# Mutating a minibinder against an ASCH domain-containing protein

The target is an ASCH domain-containing protein from Prevotellaceae.

Target sequence: MKVLTLSIKQKWFDEILAGTKKQEFREIRPNTQKKYCELDEEGYCKEKGGVLIPRHYDAIKFLTGAYTGKRPWALVEVKDARIELVCDENGNNIAYEQDGEPYFEAQAVYELGKVIDKHVKRH

Starting binder sequence: MSYEELGRLFLDSMAEIKKEEPKFYKALMKDEVFREEYSLIVNEYEKALSKPNPAEKEVEWIMEDISDLMAEVEESYEEFLKREAAAQ

Folding the sequences together gives this model.
Amino acid sequence: MKVLTLSIKQKWFDEILAGTKKQEFREIRPNTQKKYCELDEEGYCKEKGGVLIPRHYDAIKFLTGAYTGKRPWALVEVKDARIELVCDENGNNIAYEQDGEPYFEAQAVYELGKVIDKHVKRH
Amino acid sequence: MSYEELGRLFLDSMAEIKKEEPKFYKALMKDEVFREEYSLIVNEYEKALSKPNPAEKEVEWIMEDISDLMAEVEESYEEFLKREAAAQ
């Protein structure tokens, strides 16, 4: 099982446990893109038919709470994943530059399923 | 907690792990995805420290990324301990 591990604020963690948070969104930036996207040999996100290819995960393990000790966590099924380009109000992709390289704003979208396992008491 | 404090906490914890848990540290840094992510995020943290007034969005990104790295290290350590126990 392939698991993505993420930190999340208590508010959203509680909504995951309650079953009311059905999606997780993560901005994809050059320094984190390998976690979310499959990359080509040149280090750019791979695409097929103009659609960016998300890196495969079966579940997300969300950790919350203070950064000391054993943090509370929830292991949550990923039902589906996609990469979306972020658009301005006119429907245009939002371009930016980092270290002389051009990029588009993008986000990973994870469709969340059931809570597989959890540990909600802090040690 | 400021982004400077969070980054220092993380880097201090990584230095402690390298010193006190060298077998775990070696295993952790063999993961190419983690190692590359770690290197890039630390670089962005250090760039922000060199600026008198880094952008608010840049600071928010650094805090998110470091928080995720801390979670990844915690999870990796739990998995490492389970593997070590099973190897007995």
């Amino acid at each position: 099982m392939k698991v993505l591990t993420l930190s999340i604020k208590q508010k959203w963690f509680d909504e995951i446990l309650a079953g009311t948070k059905k999606q997780e969104f993560r901005e994809i930036r050059p320094n984190t893109q390998k976690k979310y996207c499959e990359l080509d040999e040149e280090g750019y996100c791979k695409e097929k038919g103009g659609v960016l290819i998300p890196r495969h995960y079966d579940a997300i393990k969300f950790l919350t709470g203070a950064y000391t000790g054993k943090r509370p966590w929830a292991l949550v099924e990923v039902k589906d994943a996609r990469i979306e380009l972020v658009c301005d109000e006119n429907g245009n992709n939002i371009a930016y530059e980092q270290d002389g390289e051009p990029y588009f704003e993008a986000q990973a979208v994870y469709e969340l399923g059931k809570v597989i396992d959890k540990h909600v008491k802090r040690h | 907690m400021s982004y400077e404090e969070l980054g220092r906490l993380f880097l201090d914890s990584m230095a402690e792990i390298k010193k006190e848990e060298p077998k775990f540290y070696k295993a952790l840094m063999k993961d190419e995805v983690f190692r590359e992510e770690y290197s890039l995020i630390v670089n962005e943290y250090e760039k922000a420290l060199s600026k008198p007034n880094p952008a608010e969005k840049e600071v928010e990104w650094i805090m998110e990324d470091i928080s995720d790295l801390m979670a990844e290290v915690e999870e990796s350590y739990e998995e490492f301990l389970k593997r070590e126990a099973a190897a007995q």

All structures and outcomes described here come from computation, and none has been measured in the laboratory.

## D12E + E72D

Binder D12, in helix 1, has no steady target contact, while E72, in helix 4, forms a salt bridge with target K35. The variant is predicted to bind worse than the starting design, which remains the reference.

D72 keeps the bridge, and binder E37 gains a hydrogen bond to the K35 backbone. However, binder D68 loses its own bridge to K35, and binder D65 its hydrogen bond to target N31. The shorter acid may reach the lysine only at its neighbours' expense.

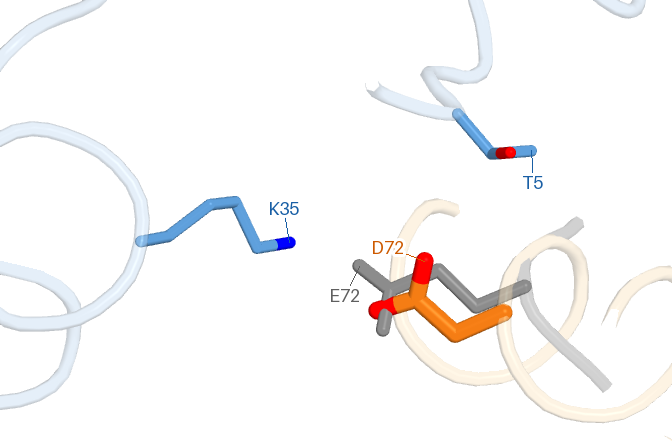
E72D beside target T5 and K35, with the old side chain gray, the new one orange and target residues blue. Only one of the repeated predictions is pictured each time, with dashes for its possible hydrogen bonds; some don't hold up in repeat predictions, and the text doesn't count them.

## E75W

Binder E75, in helix 4, lies against target K61 and pairs with its charge. With tryptophan here, predicted affinity falls.

The ring touches target V3, T5 and K61, but the charge pair is gone, as are the links from binder D65 to target N31 and binder E72 to target K35. Broader packing apparently does not repay these polar losses.

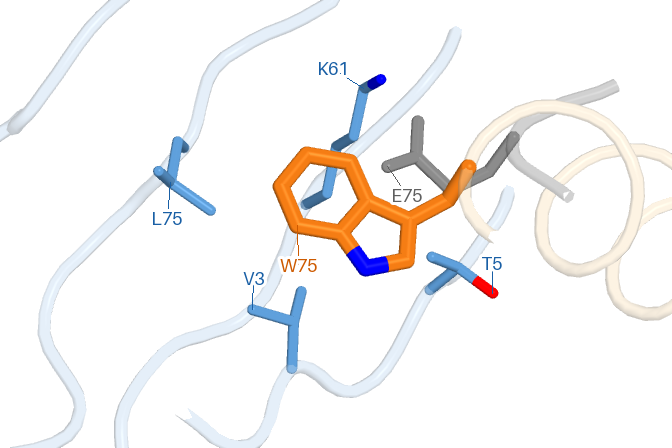
E75W with target V3, T5, K61 and L75.

## L6I + E36A

Binder L6, in helix 1, rests on target Y67, and binder E36, in helix 3, forms a salt bridge with target K34. Together the mutations are expected to reduce affinity.

I6 still meets the tyrosine, whereas A36 hardly reaches the lysine. The missing bridge is the likelier cause, although neither mutation is tested alone.

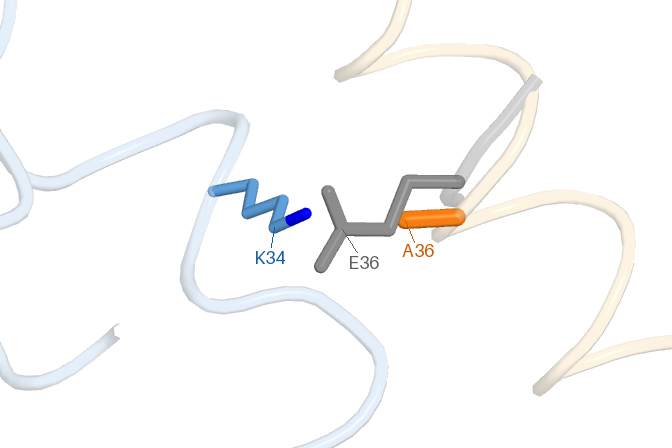
E36A beside target K34.

## V42T + E72M

Binder V42, in helix 3, makes no lasting target contact, and E72 pairs with target K35. This variant is predicted to bind better and becomes the reference.

T42 also stays out of contact, and M72 only grazes target T5. New packing appears between binder V33 and target K35, and between binder E37 and target T32. Removing one of the acids around K35 may let helix 3 settle closer, but the credit cannot be assigned to either mutation.

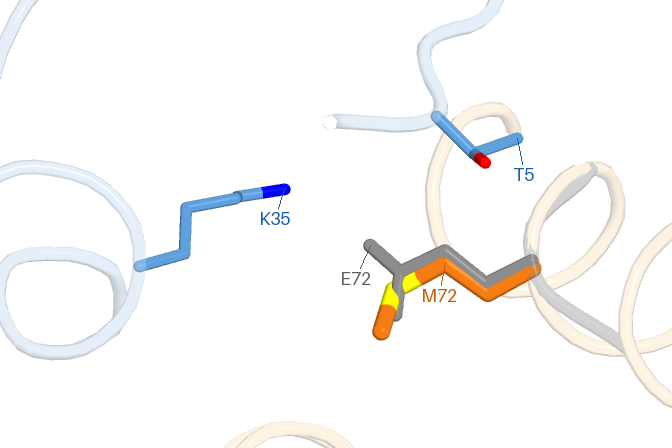
E72M with target T5 and K35.

## I41T

Binder I41, in helix 3, just brushes N31 in a target loop. Predicted affinity rises with threonine, and I41T joins V42T and E72M in the reference.

T41 forms a hydrogen bond with N31. Threonine keeps the branched shape of isoleucine while offering a hydroxyl, which probably suits the asparagine better than hydrocarbon does.

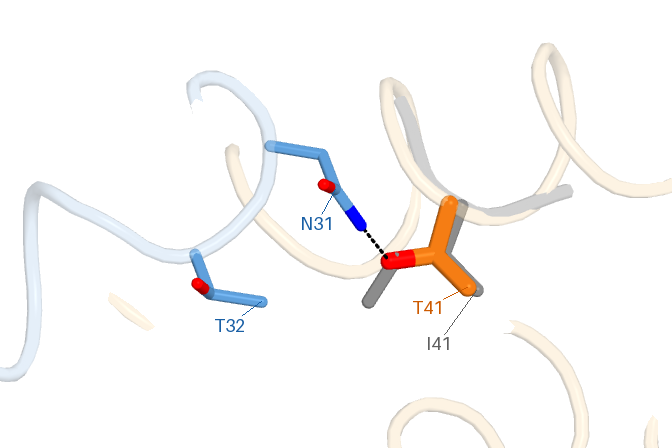
I41T with target N31 and T32.

## K47H

Binder K47, in helix 3, forms a salt bridge with target D99. The histidine variant scores below the reference.

H47 finds no steady partner, and binder E37 no longer packs against target K35. Shorter and mostly uncharged at neutral pH, histidine is probably a poor substitute for lysine opposite an aspartate.

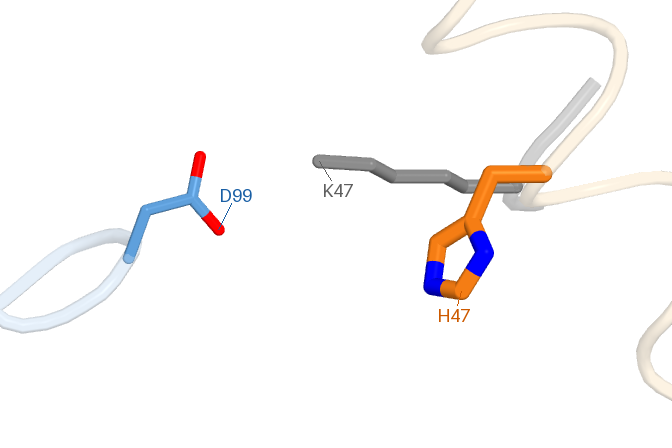
K47H with target D99.

## V33K + D68P

Binder V33, in helix 3, lies against target K34 and K35. Binder D68, in helix 4, touches target L6, hydrogen-bonds to the backbone of target S7 and bridges target R26 and K35. Predicted binding is greatly reduced.

The binder cannot be placed reliably, so its new contacts are unknown. Either mutation could be responsible: lysine brings positive charge toward the target's lysines, while proline removes a well-connected acid and tends to break helices.

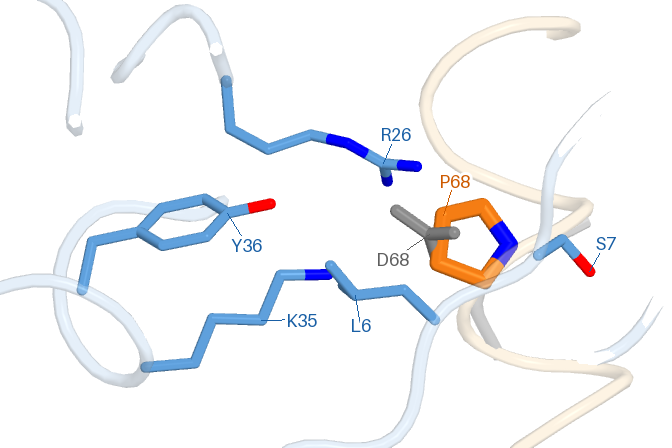
D68P, with the variant laid onto the reference pose, beside target L6, S7, R26, K35 and Y36.

## K57R + E78R

In helix 4, binder K57 and E78 make only glancing contact with target E27 and K70, respectively. Predicted binding is essentially unchanged, and neither mutation is kept.

R57 forms salt bridges with target E27 and E105, and binder E74 gains contact with target G69, but R78 sits near the like charge of target K61. Attraction and repulsion may cancel.

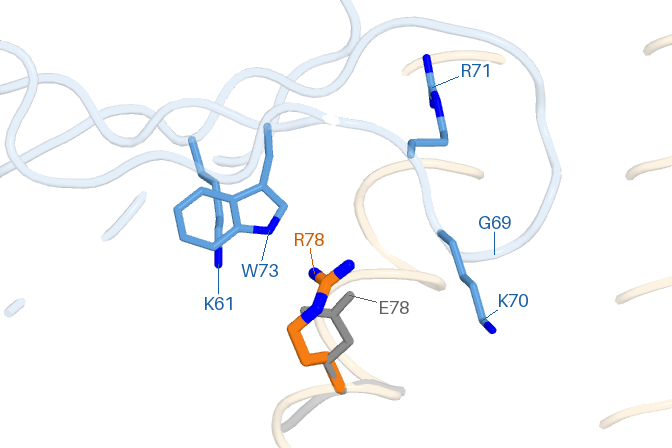
E78R with target K61, G69, K70, R71 and W73.

## D68Y + M72H

Binder D68 engages target L6, S7, R26 and K35, while binder M72 skims target T5. The double mutant is predicted to bind worse.

The binder adopts a different pose. H72 hydrogen-bonds to target Y67 and the backbone of target G65, while Y68 only brushes target S7, K9 and Y67. A bulky neutral ring probably cannot replace the aspartate's charge pairing, though H72 may also drive the shift.

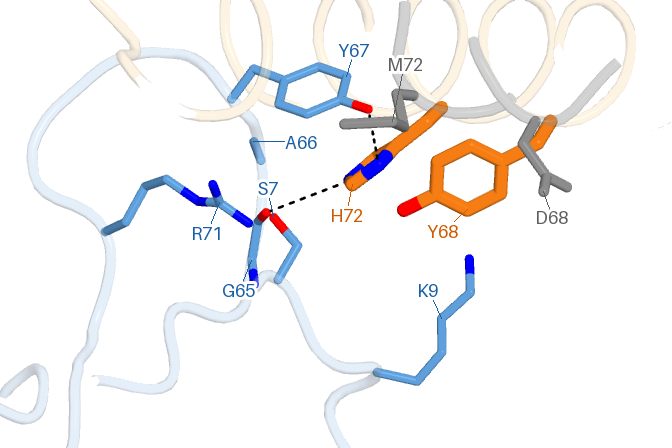
D68Y + M72H, with the old binder laid onto the new pose, near target S7, K9, G65 and Y67.

## K57L + W61F

Binder K57 scarcely reaches target E27. Binder W61, a turn along helix 4, lies against target E27 and R29 and donates a hydrogen bond to E27. The variant scores level with the reference and is not adopted.

L57 has no steady contact, and F61 keeps the packing without the hydrogen bond. This suggests that the aromatic surface matters more here than the indole NH.

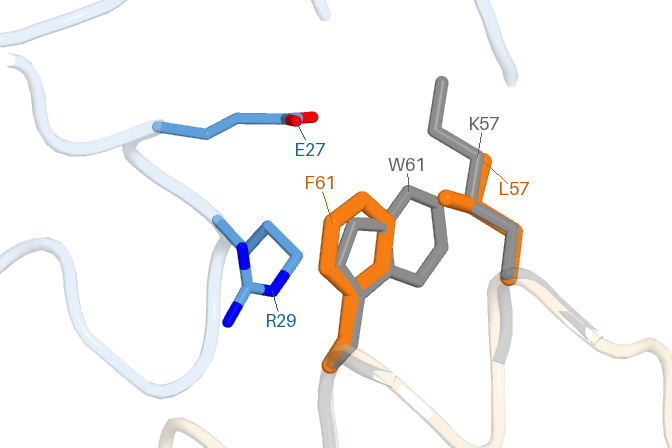
K57L + W61F with target E27 and R29.

## D65Y + D68N

Binder D65, in helix 4, pairs with target R29 and hydrogen-bonds to target N31, while binder D68 bridges target R26 and K35. Replacing both acids is expected to reduce affinity.

The pose changes. Y65 lies against R29 and hydrogen-bonds to target E27, but N68 holds no steady contact. Since asparagine nearly matches aspartate in shape, lost charge is a plausible cause, although the tyrosine's bulk may contribute.

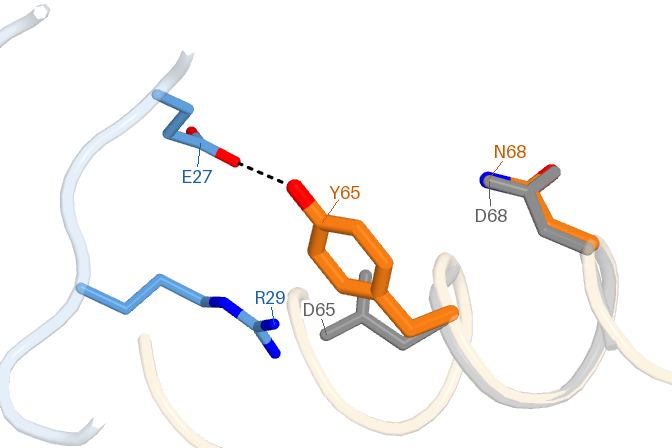
D65Y + D68N, with the old binder laid onto the new pose, near target E27 and R29.

## E60A

Binder E60 lies in helix 4 without a regular target partner. Predicted affinity holds steady with alanine, and the reference stands.

A60 makes no steady contact either, so this acid seems dispensable for recognition.

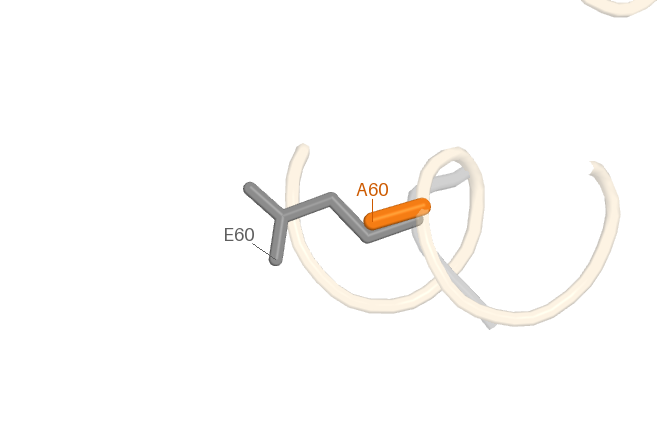
E60A, with no target residue close enough to be drawn.

## D12E

Binder D12, which has no steady target contact, is now mutated alone. The variant scores about the same as the reference and is set aside.

E12 remains off the interface. This points to E72D as the cause of the earlier loss with D12E + E72D, though the reference has since changed.

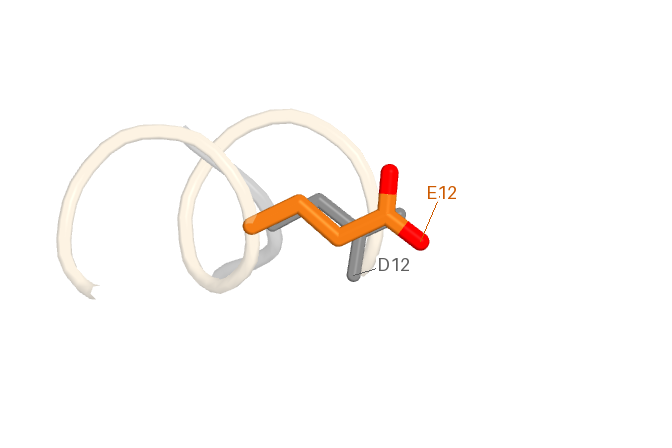
D12E, with no target residue near enough to show.

## K19R

Binder K19, also in helix 1, does not engage the target. Arginine leaves predicted binding about the same and is not carried forward.

R19 likewise finds no partner, and conserving a charge away from the interface presumably alters little.

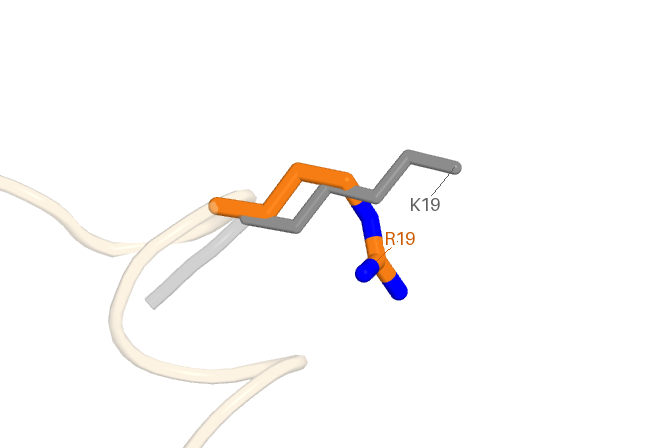
K19R, with no target residue within drawing range.

## M70S + M72I

In helix 4, binder M70 rests on target Y67, and binder M72 lightly touches target T5. Predicted affinity falls.

S70 still meets Y67, and I72 packs against T5. However, binder S67 loses its backbone hydrogen bond to target S7, and binder E37 its contact with target T32. Serine and isoleucine both favor helices less than methionine does, so either might alter how helix 4 sits.

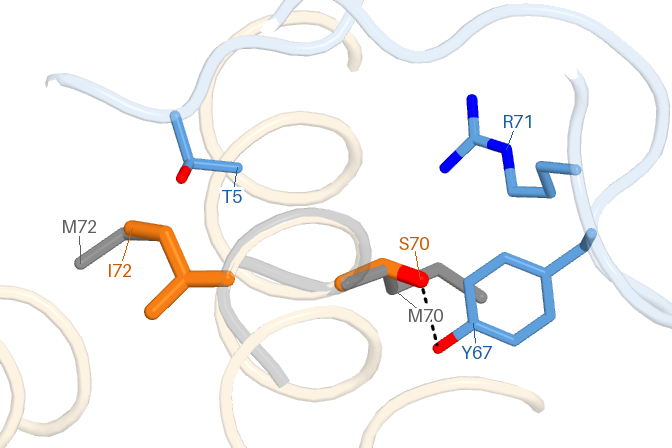
M70S + M72I with target T5, Y67 and R71.

## E37P + K47T

In helix 3, binder E37 touches target T32 and forms a salt bridge with target K35, while binder K47 pairs with target D99. The variant scores far below the reference.

Both bridges vanish: P37 merely grazes target N31, and T47 has no steady partner. Binder V33 also leaves target K34, although binder E44 gains a hydrogen bond to N31. Proline may distort the helix, compounding the loss of the D99 pairing.

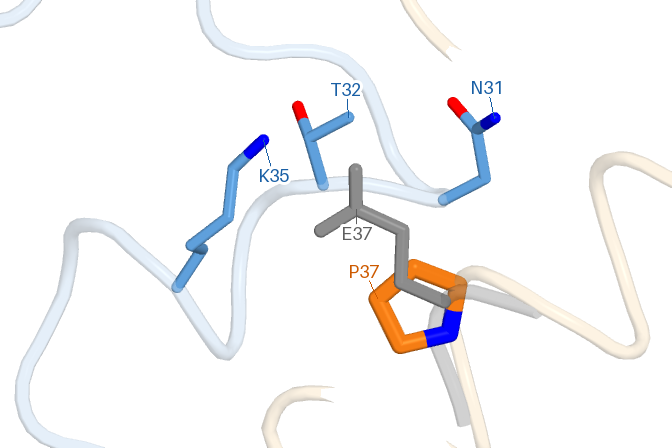
E37P with target N31, T32 and K35.

## L40E

Binder L40, in helix 3, lies against target N31. With glutamate in its place, the design is predicted to bind much worse.

E40 still touches N31, but the hydrogen bond from binder T41 to that residue disappears. Leucine may shelter this bond, whereas a carboxylate would be costly to strip of water and could disturb it.

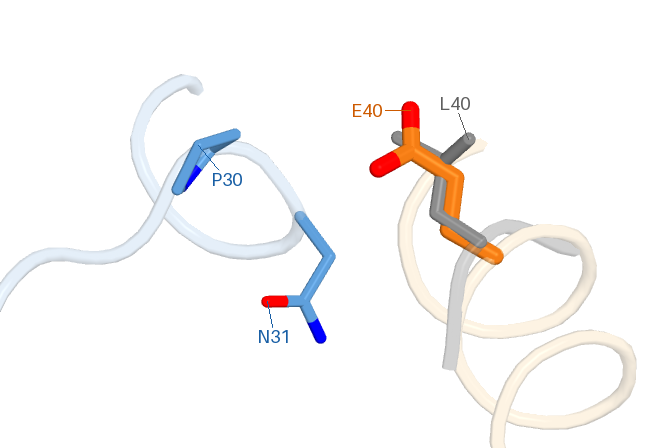
L40E with target P30 and N31.

## E78P

Binder E78, late in helix 4, has only marginal contact with target K70. Predicted binding is reduced by proline.

P78 makes no steady contact, but so small a loss hardly explains the result. Proline may instead disrupt the preceding turn, which carries binder E74 and E75.

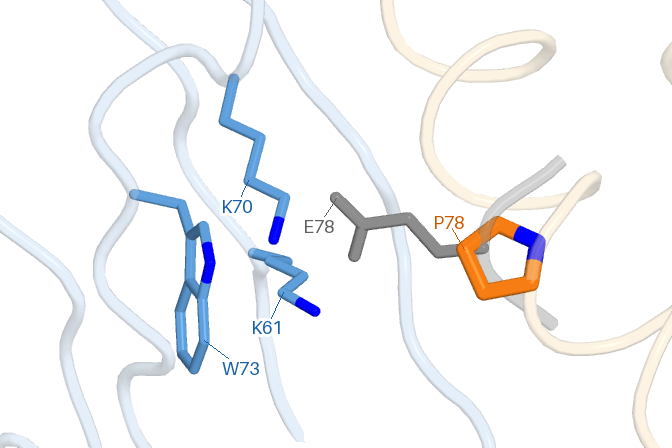
E78P with target K61, K70 and W73.

## E37V

Binder E37 lies against target T32 and K35 and pairs with the lysine's charge. With valine, predicted affinity is about the same, and the reference is retained.

V37 keeps the T32 contact and gives up K35, while binder E44 gains a hydrogen bond to target Q98. The bridge thus seems dispensable or compensated, suggesting that its loss alone does not explain E37P + K47T.

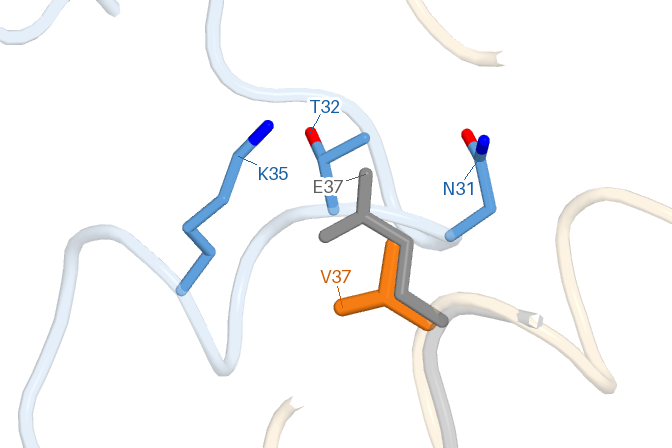
E37V with target N31, T32 and K35.

## The resulting design: I41T + V42T + E72M

The best design carries these three mutations. It is predicted to bind far better than the starting design, and its interface is modelled with confidence.

Final binder sequence: MSYEELGRLFLDSMAEIKKEEPKFYKALMKDEVFREEYSLTTNEYEKALSKPNPAEKEVEWIMEDISDLMAMVEESYEEFLKREAAAQ

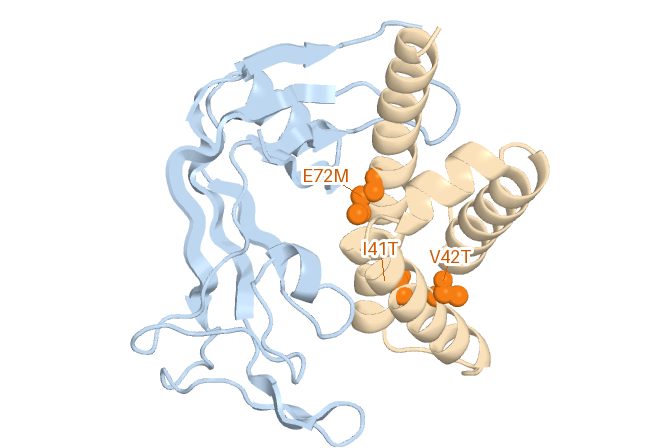
The final complex, with the target pale blue, the binder pale orange and side chains that differ from the start as orange spheres.

## What this target wants from a binder

On binder helix 4, the predictions favor acids facing the target's basic residues: D65 for R29, D68 for R26 and K35, and E75 for K61. Binder position 61 appears to accept either tryptophan or phenylalanine. Binder S67 and M70, joined by L6 from helix 1, lie against target Y67, while binder A71 and E74 cover target L63. Methionine at binder position 72 is favored together with T42.

On helix 3, they favor a nonpolar L40 beside a hydrogen-bonding T41, both facing target N31. They also favor an acid at binder position 36 for target K34 and lysine at position 47 for target D99. Binder V33 supplies packing, and position 37 tolerates valine.

The predictions argue against proline in either interface helix, an acid at binder position 40, and trading the helix 4 salt bridges for bulky rings. The mutations tried away from the interface, at binder positions 12, 19 and 60, offer no predicted gain.